Phenylalanine is the signature residue of this site on a DUF6922 domain-containing protein from the Microgenomates group, where aromatic rings lie along helices bordered by polar loops. The binder is a 119-residue nanobody.

Target sequence: MIKIPSKLQGILWSVPLNKIDLKVHKSYLTHQILMFGSFDDIKWLFNVYPNNDIKSIFIDKPQKIYTPEGFNFVKNFVLNLKDQNIPPKNYVNVIHSKS

Starting nanobody: QVQLVESGGGLVQAGGTLKLSCAASGSLTDFAYMAWYRQAPGKQRELVASIFFTGSTNYADSVKGRFTISKDNAENTLYLRMNSLKPEDTAVYYCKAGELRGGEAYAYWGQGTQVTVSS

Every structure here is computed, and every verdict on binding comes from those models rather than from measurement. Numbering runs sequentially along each chain, without an antibody scheme. Mutations are always in the nanobody, and each variant is compared with the parent sequence, the best design up to that point.

Y33I+T54L places branched hydrocarbon side chains in CDR1 and CDR2. The starting nanobody has no reliable pose, so the old residues have no assignable contacts. How is this variant predicted to fare against the parent sequence?

Prediction: It fares worse. Its placement is also uncertain, leaving no contacts to explain the drop.

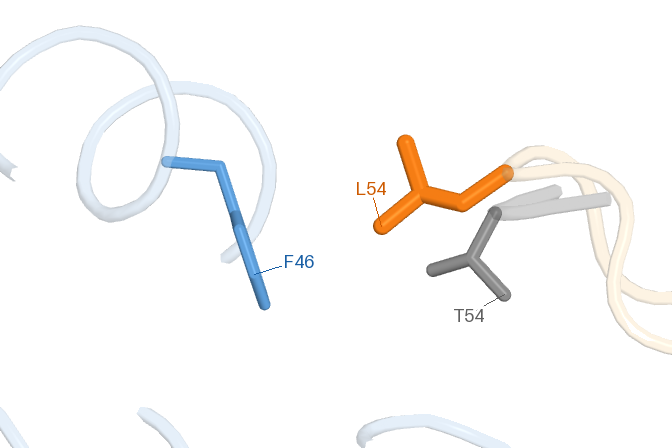
T54L near target F46, with the old binder laid onto the new pose; close-ups show old side chains in gray, new ones in orange and target residues in blue. Dashes in these pictures mark polar contacts in a single prediction; the text follows the consensus of the predictions, so the two can differ.

D30E+F53H lengthens an acid in CDR1 and makes a CDR2 ring smaller and more polar. Neither old residue has a known partner. Is this variant predicted to be the better binder?

Prediction: No, it is predicted worse. The model again settles on no binding mode, and the cause is unclear.

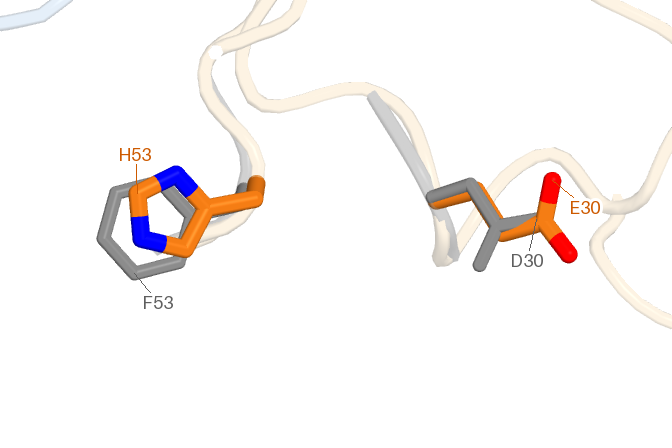
F53H and D30E, with the old binder laid onto the new pose and no target residue close enough to draw.

F31I+F52Y removes a ring from CDR1 and adds a hydroxyl to one in CDR2, again with no established contacts to start from. Is the variant expected to bind more strongly than the parent sequence?

Prediction: No, more weakly. Without a dependable pose, neither mutation can be singled out.

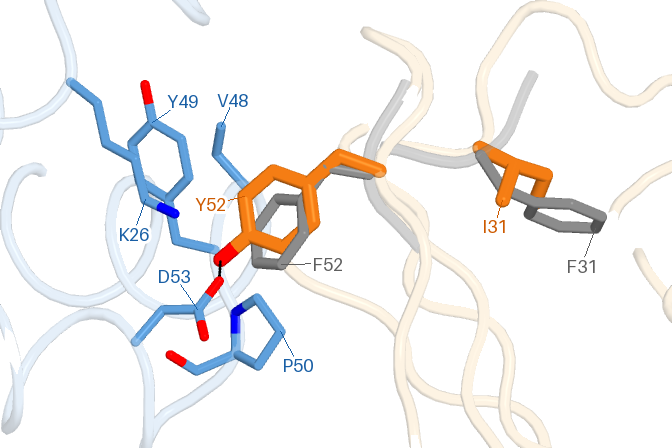
F52Y and F31I, with the old binder laid onto the new pose, alongside target K26, V48, Y49, P50 and D53.

D30S+G103T puts hydroxyl side chains in place of a CDR1 acid and a CDR3 glycine, whose partners are unknown. Should it be considered a predicted gain-of-binding variant?

Prediction: No, it loses binding in the model. The docking remains too uncertain to suggest why.

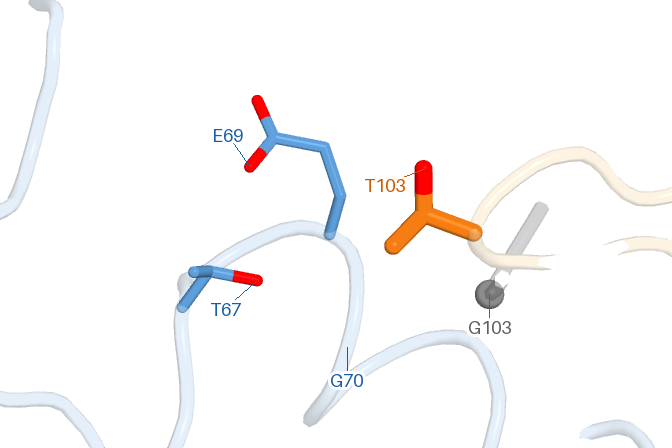
G103T with target T67, E69 and G70.

A32V+F52L enlarges a CDR1 side chain and trades a CDR2 ring for leucine. Neither A32 nor F52 has a defined contact. Would this be expected to disrupt binding?

Prediction: No, it enhances modelled binding, and a credible pose appears. V32 rests against target F39 and F73, while L52 meets target N80. Valine plausibly offers the rings more nonpolar surface than alanine, and leucine may fit more easily than a rigid ring. Both mutations enter the parent sequence.

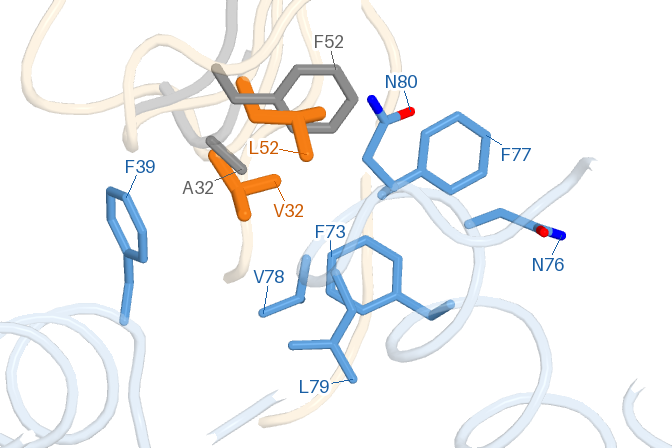
F52L and A32V with target F39, F73, F77, V78 and N80.

L52I+T54N alters two CDR2 residues, of which L52 lies against target N80 and T54 against target F46. How does the model rate this variant beside the parent sequence?

Prediction: It fares worse, and the pose becomes unreliable. Isoleucine branches closer to the backbone than leucine, and asparagine lacks threonine's methyl group, so either could spoil the fit.

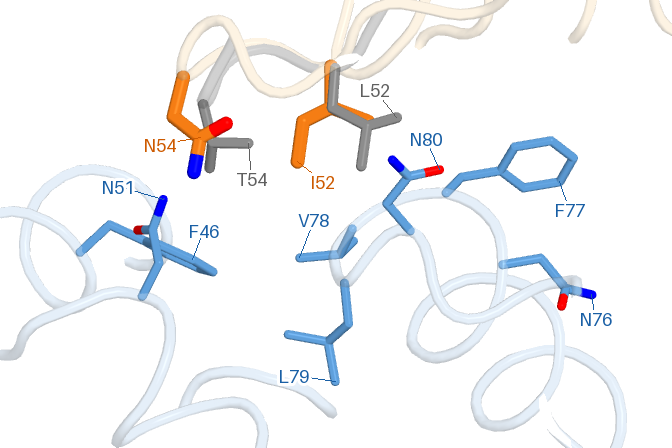
L52I and T54N with target F46, F77, V78 and N80.

T29S+V32A trims two CDR1 side chains. The T29 backbone hydrogen-bonds to target K43, and V32 contacts target F39 and F73. Is the trimmed variant the better binder in the model?

Prediction: No, it is predicted worse. S29 keeps the backbone bond, but A32 reaches only F39. Losing F73 is the likelier cause, suggesting that alanine is too short here.

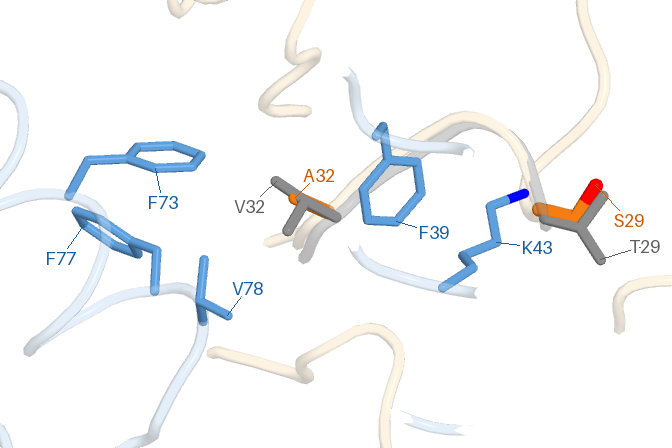
V32A and T29S with target F39, K43, F73, F77 and V78.

F53W+E99T enlarges a CDR2 ring and removes a CDR3 charge. F53 sits among target F39, I42, F46 and V78, whereas E99 has no consistent partner. Is this a stronger predicted binder than the parent sequence?

Prediction: Yes, far stronger. W53 retains F39 and F46 and hydrogen-bonds to the backbone of target V78, while T99 grazes target F39 and F73. Binder V32 gains V78, and binder T54 leaves F46. Tryptophan probably suits this spot by combining a broad ring with an NH donor, though removing an acid near the aromatic patch may also help. Both mutations are carried forward.

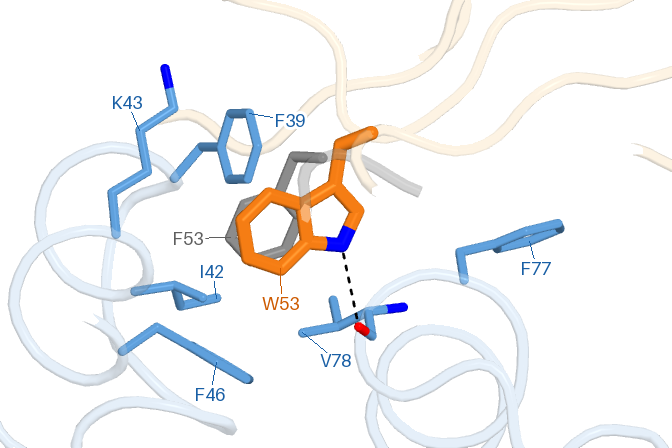
F53W with target F39, I42, K43, F46, F77 and V78.

D30S+L100P changes D30 in CDR1, which only brushes target F39 and K43, and L100 in CDR3, which nestles against target S38, F39 and F73. Does it count as a gain-of-binding variant in the model?

Prediction: No, predicted binding falls sharply. P100 keeps F39 and F73 but loses S38, and S30 no longer reaches K43. Proline may constrain the loop unfavorably, and losing an acid near a lysine could add to the cost.

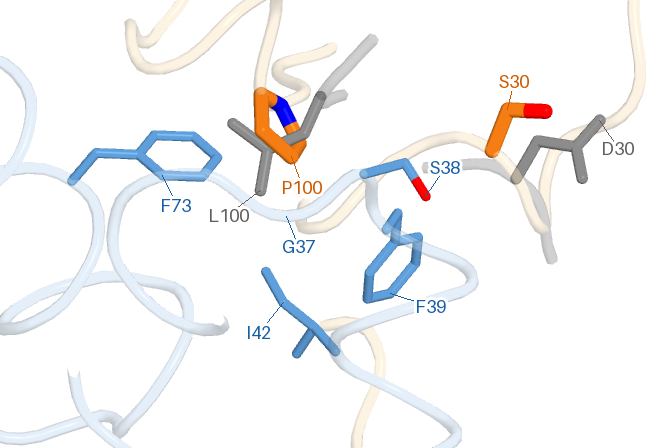
L100P and D30S with target G37, S38, F39, I42 and F73.

T29D+L52G adds a charge to CDR1 and deletes a CDR2 side chain. T29 bonds through its backbone to target K43, and L52 now leans on target F77 and N80. Would these mutations disrupt predicted binding?

Prediction: Yes, severely. D29 preserves the backbone bond, but G52 has no lasting contact. The missing leucine surface is the more apparent explanation, although the new charge is not tested alone.

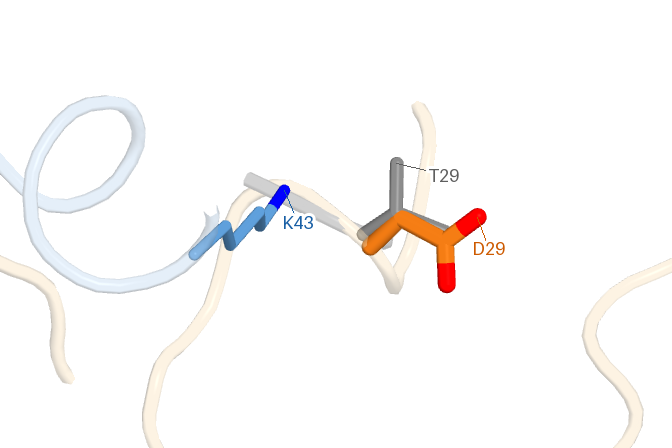
T29D with target K43.

L52Q+G103L replaces the leucine beside target F77 and N80, together with a CDR3 glycine that skims target M35, F36, G37 and S38. How is this variant expected to compare with the parent sequence?

Prediction: It fares far worse and has no trustworthy pose. Glutamine may be too polar beside F77, and leucine may crowd a stretch that glycine can approach closely.

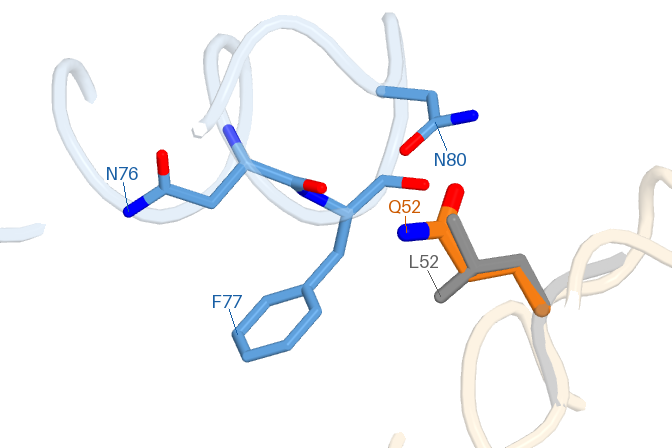
L52Q, with the variant laid onto the parent's pose, beside target N76, F77 and N80.

V32R+G103Q introduces long polar side chains. V32 is tucked among target F39, F73, F77 and V78, and G103 lightly touches the target from M35 to S38. Is the variant predicted to bind better?

Prediction: No, far worse, with no dependable placement. Burying a large, charged arginine among those rings is probably costly, and glutamine at 103 may also lack room.

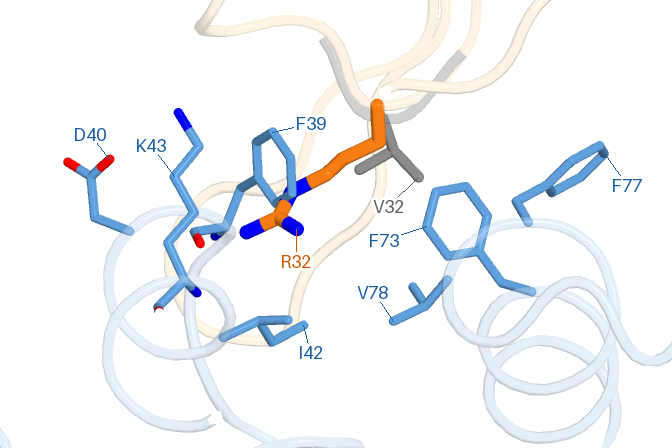
V32R, with the variant laid onto the parent's pose, among target F39, I42, F73, F77 and V78.

F31K+L100V puts a charge in CDR1 and shortens a CDR3 side chain. F31 just grazes target F39, while L100 contacts target S38, F39 and F73. Is modelled binding stronger than for the parent sequence?

Prediction: No, it is much weaker, and the pose is uncertain. Valine may fall short of the surface leucine covers, or lysine may disturb CDR1 next to the nonpolar patch.

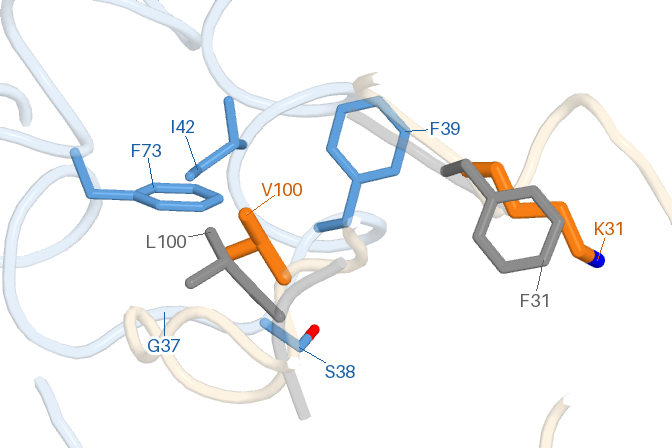
L100V and F31K, with the variant laid onto the parent's pose, near target S38, F39, I42 and F73.

Y33S+L100P removes a CDR1 ring that lies against target F73 and F77, along with the leucine touching target S38, F39 and F73. Should a gain of binding be expected?

Prediction: No, the model shows a large loss. S33 keeps only F77, and P100 again loses S38. Binder W53 gains target K43 and a hydrogen bond to the F77 backbone, but binder V32 loses V78 and binder A105 loses F73. A second large drop with proline casts suspicion on it, though each comes with another mutation.

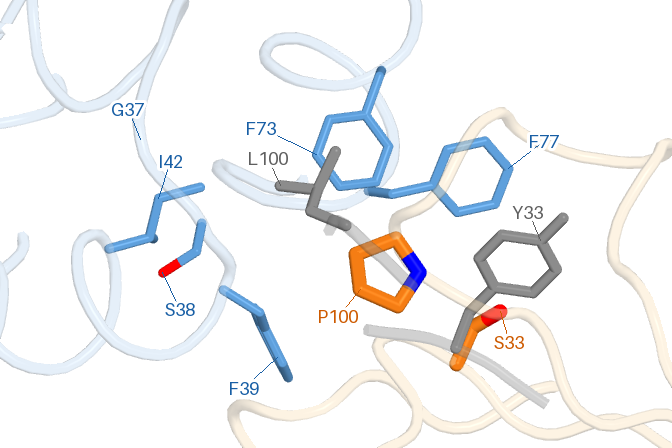
L100P and Y33S with target S38, F39, I42, F73 and F77.

Y33H+G102E swaps the tyrosine against target F73 and F77 for a smaller ring, and puts an acid at a CDR3 glycine that brushes target F36 and S38. Would modelled binding be disrupted?

Prediction: Yes, it is disrupted. H33 still touches both rings, and E102 grazes only F36. Such small contact changes explain little, though added polarity or lost loop flexibility could matter.

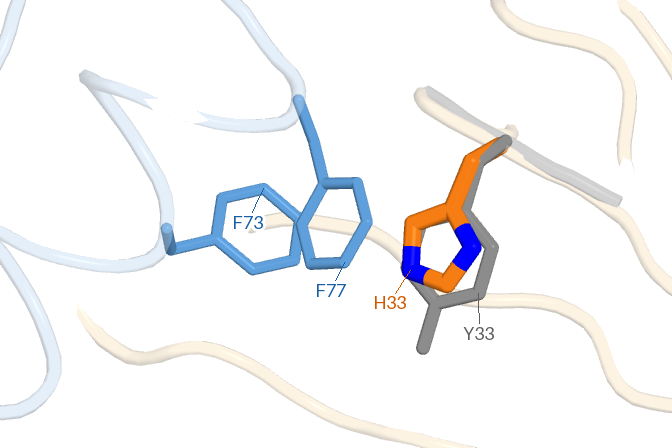
Y33H with target F73 and F77.

Y33V+G98S replaces that same tyrosine, in contact with target F73 and F77, and a CDR3 glycine with no regular partner. How does this variant fare against the parent sequence in the model?

Prediction: It fares better. V33 keeps F77, S98 picks up F73, and binder L100 gains a backbone-to-backbone hydrogen bond with target F39. The smaller valine and added serine may together let CDR3 settle closer. Both mutations join the parent sequence.

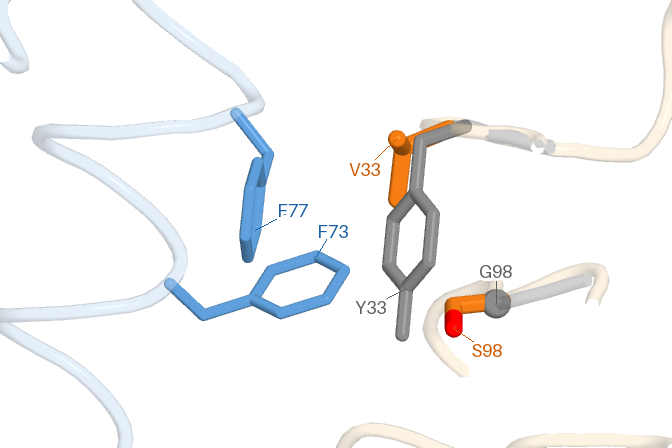
Y33V and G98S with target F73 and F77.

L100Y+R101S changes neighbors in CDR3. L100 contacts target S38 and F73 and shares a backbone hydrogen bond with target F39, while R101 only skims S38. Is this variant predicted to be the better binder?

Prediction: No, it is predicted comparable, and the parent sequence stays. Y100 keeps the F39 bond, hydrogen-bonds to the backbones of target L34 and M35, and lies against target I42, G70, F73 and V74. S101 meets S38, and binder G102 gains a backbone bond with target G37. There seems to be room for a larger ring, but the contacts do not explain why no advantage follows.

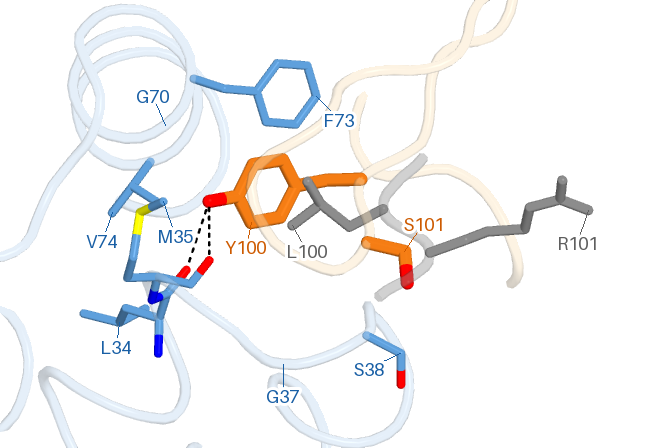
L100Y and R101S with target L34, M35, G37, S38, G70, F73 and V74.

W53F+G102L shrinks the CDR2 ring that contacts target F39 and F46 and bonds to the V78 backbone. It also replaces a CDR3 glycine in glancing contact with target F36, G37 and S38. Is the variant expected to bind more strongly?

Prediction: No, far more weakly. F53 touches F39, F46 and V78 but cannot donate the hydrogen bond, and binder S56 loses its bond to target N80. L102 merely brushes target M35, F36 and G37. The result fits a role for tryptophan's NH, although the leucine may share responsibility.

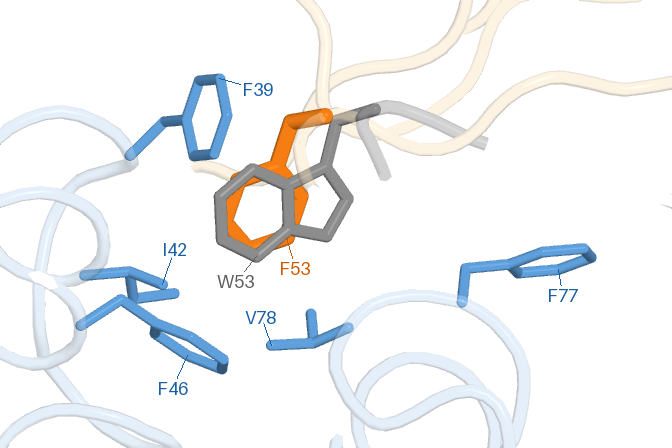
W53F with target F39, I42, F46, F77 and V78.

The best design overall carries A32V+Y33V+F52L+F53W+G98S+E99T. It is predicted to bind far better than the starting nanobody, with a well-defined modelled interface.

Final nanobody: QVQLVESGGGLVQAGGTLKLSCAASGSLTDFVVMAWYRQAPGKQRELVASILWTGSTNYADSVKGRFTISKDNAENTLYLRMNSLKPEDTAVYYCKASTLRGGEAYAYWGQGTQVTVSS

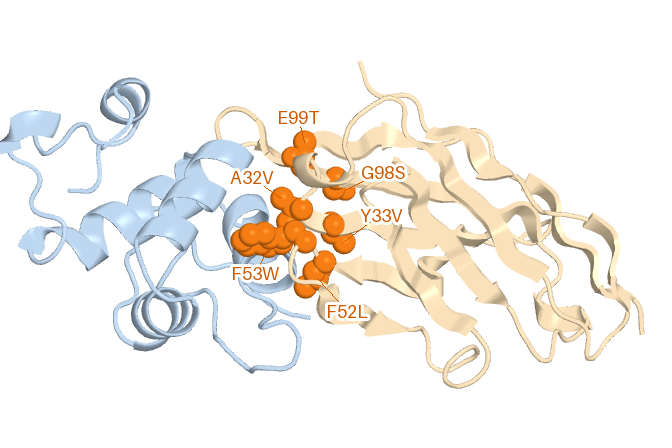
The whole final complex, with the target in pale blue, the binder in pale orange and side chains that differ from the start as orange spheres.

For this target, the predictions favor nonpolar side chains fitted around its F39, F46, F73, F77 and V78. On the binder, that means compact valines at 32 and 33, leucine at 52 against F77 and N80, and tryptophan at 53 for both ring contact and a bond to the V78 backbone. Position 100 suits leucine, or tyrosine when paired with S101, while small S98 and A105 also rest on F73.

Hydrogen bonds border this patch: the binder's T29 backbone reaches target K43, its S56 reaches N80, and its L100 and G103 backbones pair with F39 and with F36 and G37, respectively. The models favor keeping glycine at 102 and 103. They disfavor variants with alanine or arginine at 32, a polar, aromatic, absent or differently branched side chain at 52, smaller rings at 53, and proline or valine at 100. Because every variant changes two residues, each single-position preference remains an inference.